Scientist: What is the starting design, and how does it sit on its target?

Colleague: The target is a YbjN domain-containing protein from Canibacter zhoujuaniae, possibly just one domain of it: MTTQSNRPSGSDQIRFDDKLHPLSQELIIKHFTNKGIHYFTTDRGLLGATFRDVQFLFAITGNRQELLCISGQWHRIISANALELVRAFISDWHRDKLFPKAYIRIDDDGTLQTITEVTVDYEYGLTFDQLQTHIDRAVINTLDFVTELEDLMFKEGVR

The starting design is a 77-residue minibinder: SKSPRMYYTFGGQPPEVQERFNRIVEEVAEEYGFDEDDFYPFKKGFREFEKNISREEFEENMEEIVRALAEKVVEGR

Folding the sequences together gives this model.
């Protein structure tokens, strides 16, 4: 009597990055490690990494820990006099671009901090390749956002 | 000193590399007499340069690279 189960030779074709996984900090760290990205952990346990003059934080949130929130804080501090210029730029950006979303935080002395956010919903899980692509694009688009804002500020004579 | 906005590093570099870069930029900017308007084209030049060099190459040649970019900024005024 011949009873045999054929196992697929999936070990050569099935890689970690081809399977659906729940979102986790381990996957984010694997992305950083694979790319040689130096990262840090905040006192509250969030992962962070700095790209050029933007500090990014990577937060896992949502009722089922399914949401990845990639926030960026531009190190440039902007004078209060530029508030309308920056708000108009952000409004135009939101009209013309899919992401990041951006907003201004006003400090006690009236100076402006620029914050960006990209949120990705992994309700049904993710492959490692999807995670890498989403993080890379969130970083790249955020760097484009600050570059375009900085170009506008320079053109308008904003310090 | 003047403009502290110079966090020009390769993405995800260790903090000590970032600090060394910032220190070199401040010193070179002082030496070449950068005003506020010089830091913007310098930053743009570095972003383009960064695309074409490895992290190890940058770390080995950091001051030379910063000086070459500063010279281009001054020459392009």
């Amino acid at each position: 009597m011949t009873t045999q189960s054929n196992r697929p030779s999936g070990s050569d074709q099935i890689r970690f990055d081809d399977k659906l996984h729940p979102l986790s900090q381990e996957l984010i760290i694997k992305h950083f490690t694979n790319k040689g990205i130096h990262y840090f952990t905040t006192d509250r346990g969030l992962l962070g990494a700095t790209f050029r003059d933007v500090q990014f934080l990577f937060a896992i949130t949502g009722n089922r820990q399914e949401l990845l929130c990639i926030s960026g804080q531009w190190h440039r501090i902007i004078s209060a006099n530029a508030l309308e210029l920056v708000r108009a730029f952000i409004s135009d950006w939101h009209r013309d671009k899919l992401f990041p979303k951006a907003y201004i935080r006003i400090d006690d002395d009236g100076t402006l901090q620029t914050i960006t956010e990209v949120t990705v919903d992994y309700e049904y899980g993710l492959t490692f390749d999807q995670l890498q692509t989403h993080i890379d694009r969130a970083v790249i688009n955020t760097l484009d956002f600050v570059t375009e804002l900085e170009d506008l500020m320079f053109k308008e004579g904003v310090r | 000193s003047k403009s502290p906005r110079m966090y020009y590093t390769f993405g995800g570099q260790p903090p000590e590399v970032q600090e060394r870069f910032n220190r070199i930029v401040e010193e070179v900017a002082e030496e070449y007499g950068f005003d506020e308007d010089d830091f913007y084209p310098f930053k743009k030049g570095f972003r383009e340069f960064e695309k074409n060099i490895s992290r190890e190459e940058f770390e080995e040649n950091m001051e030379e690279i910063v000086r070459a970019l500063a010279e281009k900024v001054v020459e392009g005024r």

Every structure and binding effect here is a computational prediction, with no experimental measurement behind it. The binder's early loop and the start of its first helix lie along target H38, T50, D53 and H75. On its second helix, Y40 rests against target E150, D151 and F154, while E36, K43, R47 and E50 form salt bridges.

Scientist: What happens with R to K at binder position 5 and T to S at position 9?

Colleague: Predicted affinity rises, making this the current lead. Position 5 has no lasting contact either way. T9 only grazes target R52, whereas S9 lies against target T50, hydrogen-bonds to its backbone and pairs backbone to backbone with R52. Binder Y8 now meets R52, and Y7 trades D53 for T50. Losing threonine's methyl may let the loop settle closer, though the changes aren't separated.

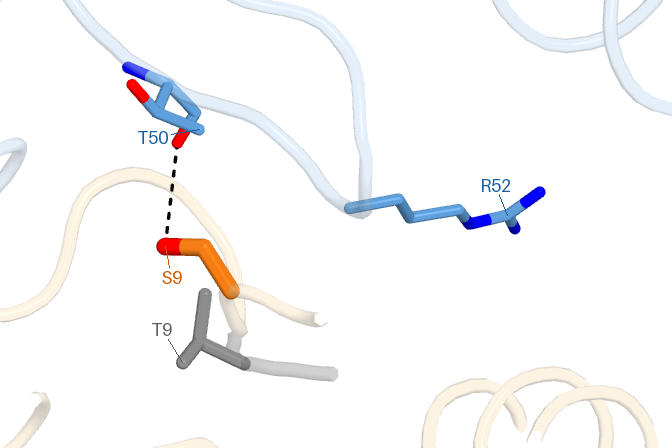
T to S at position 9 beside target T50 and R52, with the old side chain gray, the new one orange and target residues blue. Throughout, dashed lines are the polar contacts of just the one model drawn; the description keeps to bonds found in a majority of the models.

Scientist: And Y to E at position 7 with G to T at position 11?

Colleague: Computed binding goes down. Binder Y7 rests on target T50 and H75, and glutamate holds neither. T11 leans on target F51, which glycine only brushes, but that apparently doesn't compensate for the lost ring or the stiffer loop.

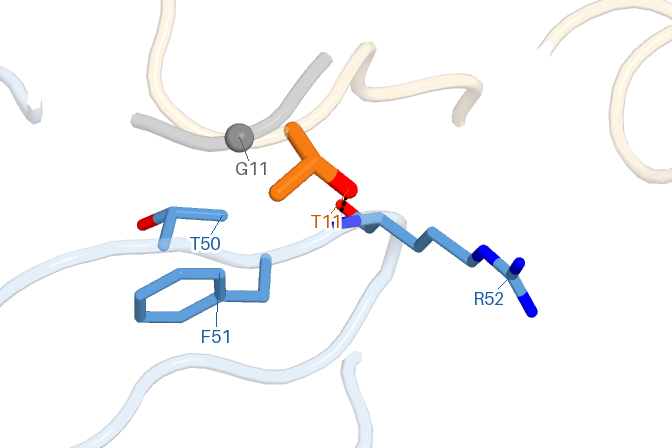
G to T at position 11, with target T50, F51 and R52.

Scientist: What about Y to I at position 40 and R to K at position 47?

Colleague: Predicted affinity falls sharply, and the binder has no reliable placement. In the current lead, Y40 lies on target E150 and F154 and hydrogen-bonds to D151, while R47 touches R52 and T147 and pairs with E150. Isoleucine lacks the ring and hydroxyl, and lysine keeps the charge but not arginine's broad, flat tip. Either loss could matter.

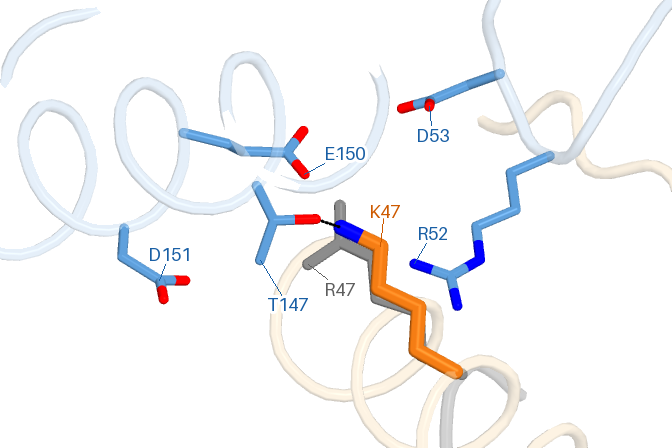
R to K at position 47, with target R52, D53, T147, E150 and D151.

Scientist: How does S to W at position 9 fare with Y to L at position 40?

Colleague: The pair is predicted to be strongly deleterious, leaving the binding mode uncertain. Tryptophan may be too bulky where serine nestles against target T50, and leucine cannot supply tyrosine's hydrogen bond to target D151.

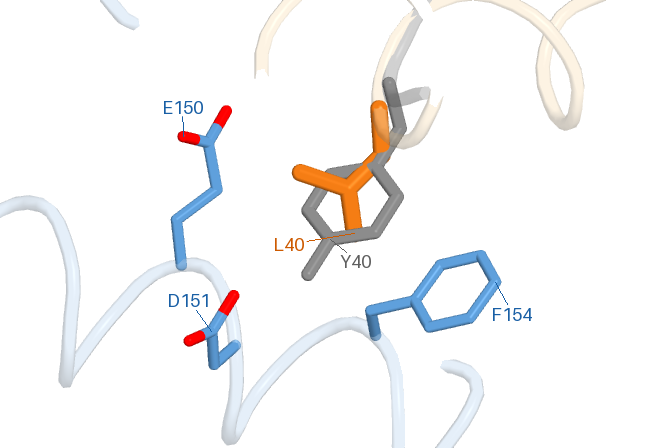
Y to L at position 40, with target E150, D151 and F154.

Scientist: Suppose we take Y to L at position 7 and Y to F at position 8?

Colleague: That design is expected to be a weaker binder. L7 gives up target T50 and H75 and only skims D53, and F8 no longer holds target R52. Binder S9 gains a hydrogen bond to the R52 backbone, seemingly too little to replace what the tyrosines offer this polar surface.

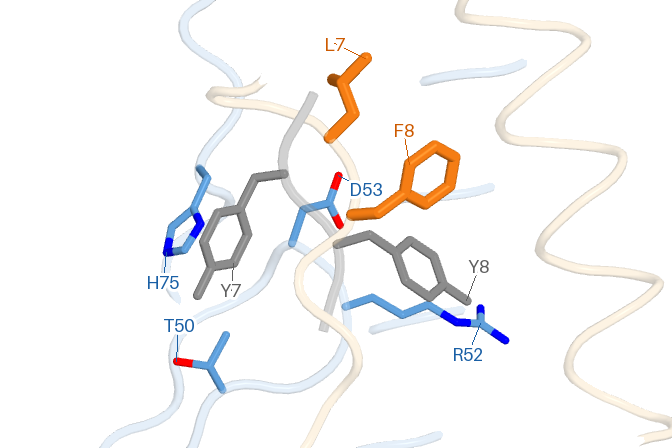
Y to L at position 7 and Y to F at position 8, with target T50, R52, D53 and H75.

Scientist: What of Y to F at position 7 with E to L at position 36?

Colleague: Computed binding drops steeply, and no dependable arrangement emerges. Phenylalanine keeps the ring that meets target T50 and H75 but lacks the hydroxyl. Leucine removes the charge that pairs with target R159. I can't tell which costs more.

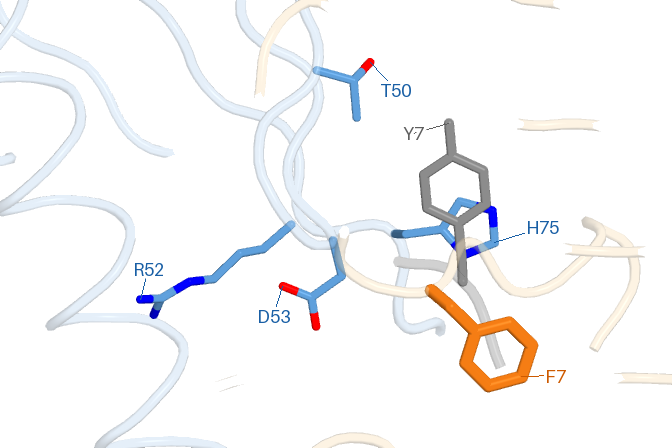
Y to F at position 7, overlaid on the earlier design's pose, with target T50, R52, D53 and H75.

Scientist: And N to D at position 22 with F to A at position 49?

Colleague: This is predicted to be beneficial and becomes the current lead. Neither position, in the first and second helix respectively, holds the target before or after. Elsewhere, binder Y7 regains target D53 and S9 settles against R52. The effect may be indirect, through how the binder's helices present the loop.

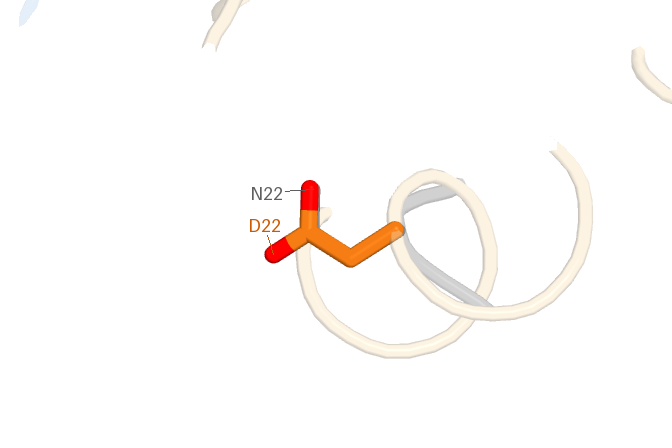
N to D at position 22, with no target residue near enough to draw.

Scientist: What comes of K to Y at position 43 and R to S at position 47?

Colleague: We expect a much weaker binder, whose position can't be trusted. In the current lead, K43 bridges target D53 and E150, and R47 pairs with E150 and D151. Removing both positive charges probably leaves that acidic patch without partners.

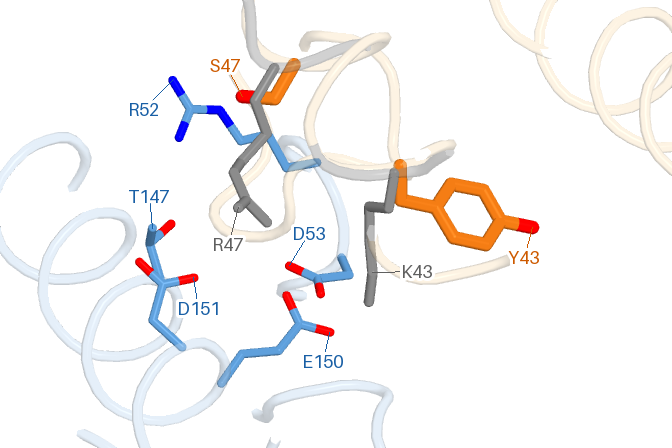
K to Y at position 43 and R to S at position 47, overlaid on the earlier design's pose, with target R52, D53, T147, E150 and D151.

Scientist: How about Q to R at position 13 and R to T at position 55?

Colleague: Predicted affinity falls. Glutamine at 13 only brushes target H38, and arginine just adds a glancing touch on G36. In the binder's third helix, R55 hydrogen-bonds to the backbone of target G36, and threonine loses that link, plausibly because it is too short.

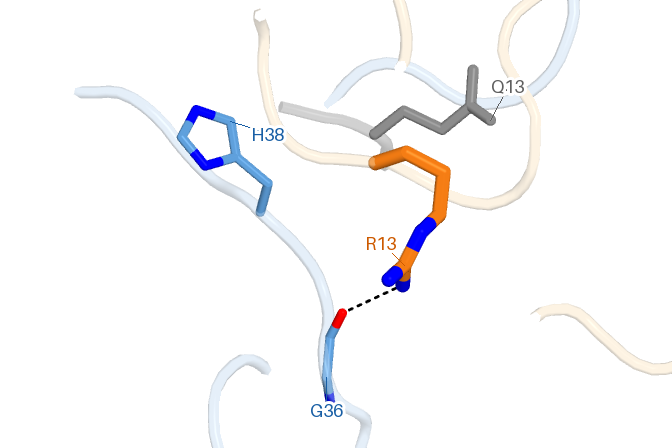
Q to R at position 13, with target G36 and H38.

Scientist: Then Q to L at position 13 with K to W at position 43?

Colleague: Computed binding goes down a long way. L13 grazes target H38 just as glutamine does, but W43 loses the salt bridges to D53 and E150 and finds nothing in their place. Binder Y7, Y8 and S9 also slip off D53, R52 and T50, respectively, suggesting that the lysine helps seat the loop.

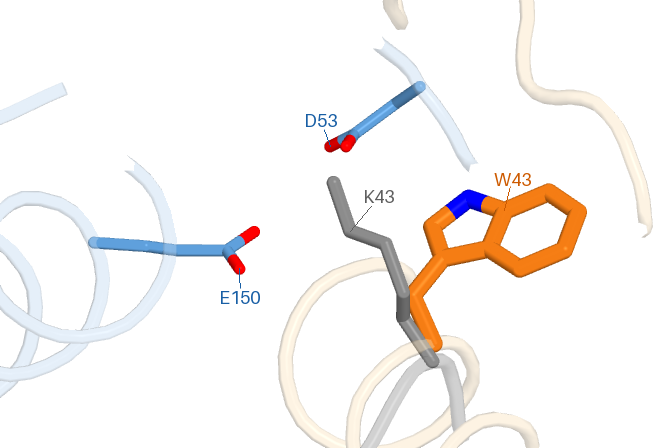
K to W at position 43, with target D53 and E150.

Scientist: What do F to Y at position 10 and Q to S at position 13 do?

Colleague: They give what is expected to be a stronger binder, now the current lead. Both loop residues stay peripheral, with position 10 making no lasting contact and position 13 still skimming target H38. The contacts don't explain the gain.

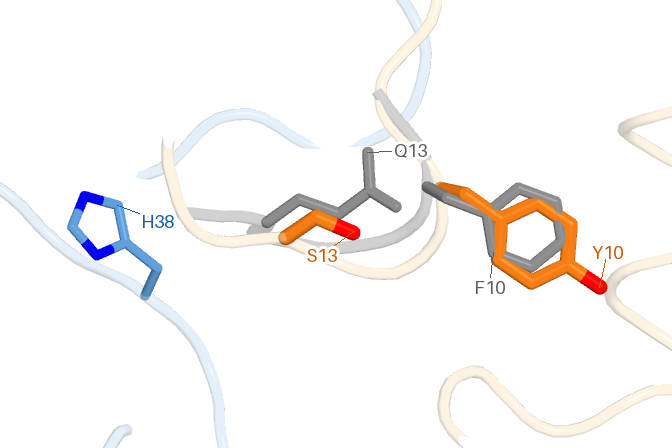
F to Y at position 10 and Q to S at position 13, with target H38.

Scientist: And K to A at position 43 with E to K at position 50?

Colleague: Predicted affinity plunges, with no credible docking. Alanine cannot pair with target D53 or E150. Binder E50 only grazes target R52 in the current lead, but lysine there would put like charges close together, which may add to the damage.

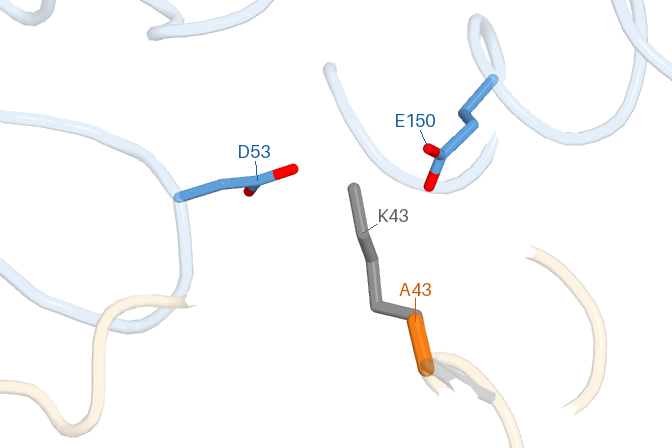
K to A at position 43, overlaid on the earlier design's pose, with target D53 and E150.

Scientist: What about Y to L at position 40 with E to R at position 50?

Colleague: The combination is predicted to be highly deleterious, and its placement is unresolved. Leucine again removes the ring lying on target E150, D151 and F154 and the hydrogen bond to D151. Arginine may also repel target R52, so the blame can't be assigned.

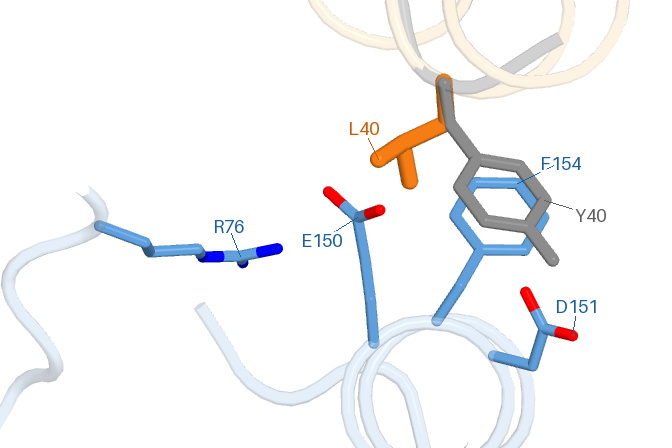
Y to L at position 40, overlaid on the earlier design's pose, with target R76, E150, D151 and F154.

Scientist: How does Y to Q at position 8 work out with K to F at position 43?

Colleague: Computed binding falls heavily, without a convincing complex. Glutamine removes the ring resting on target R52, and phenylalanine offers no charge to D53 and E150. An uncharged residue at 43 again accompanies a large predicted loss, though always alongside another change.

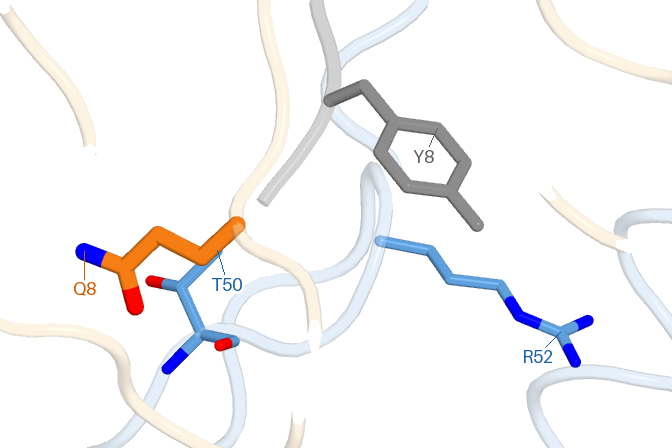
Y to Q at position 8, overlaid on the earlier design's pose, with target T50 and R52.

Scientist: And Y to R at position 7 with R to E at position 47?

Colleague: That is expected to be a far weaker binder. R7 keeps target H75 but loses D53. E47 still touches target R52, yet it forfeits T147 and the salt bridges to E150 and D151, and sits near the like-charged E150. Binder K44 picks up D151, apparently not enough. Position 47 seems to need to suit the acids more than the nearby arginine.

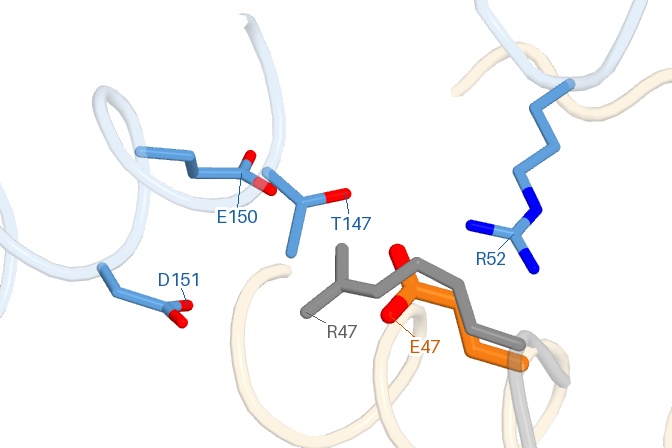
R to E at position 47, with target R52, T147, E150 and D151.

Scientist: What happens with P to H at position 41 and V to A at position 74?

Colleague: Predicted affinity rises, and this becomes the current lead. Proline makes no lasting contact, whereas H41 lies against target F154, as binder D37 now does too. Binder R47 lets go of T147, and position 74, in the third helix, stays clear of the target. Ring contact and a second helix freed of proline could both help, though neither change is isolated.

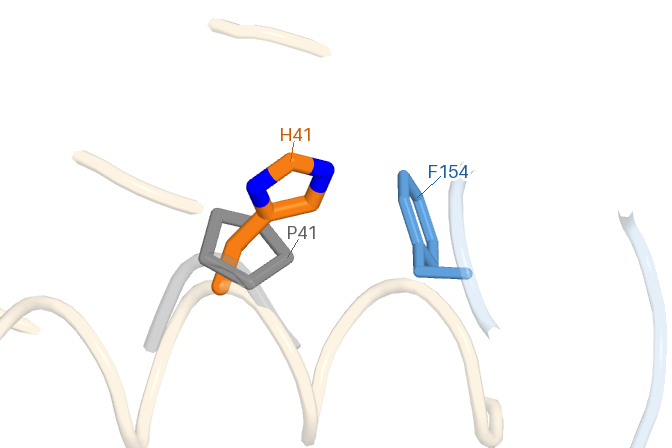
P to H at position 41, with target F154.

Scientist: Which design is best overall?

Colleague: That one, which is expected to be a much stronger binder than the start and has a confidently modelled interface. It carries K5, S9, Y10, S13, D22, H41, A49 and A74: SKSPKMYYSYGGSPPEVQERFDRIVEEVAEEYGFDEDDFYHFKKGFREAEKNISREEFEENMEEIVRALAEKVAEGR

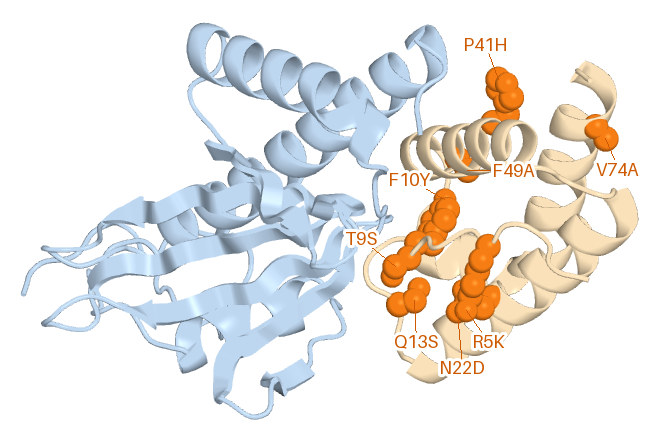
The final complex, with the target pale blue, the binder pale orange and side chains that differ from the start as orange spheres.

Scientist: So what does this target want from a binder?

Colleague: The changes come in pairs, so single preferences are inferred. On the second helix, the predictions favor tyrosine at 40 against target E150, D151 and F154, with histidine at 41 also meeting F154. They favor positive K43 and R47 facing target D53, E150 and D151, and acidic E36 and D37 facing R159.

In the loop, they favor tyrosines at 7 and 8 against target H75 and R52, and a small serine at 9 bonding to the target backbone at T50 and R52. Binder G12, P14 and P15 sit along target H38, and R55 reaches G36. They disfavor aliphatic residues at 40, uncharged ones at 43 and reversed charge at 47, and possibly bulk at 9 or positive charge at 50.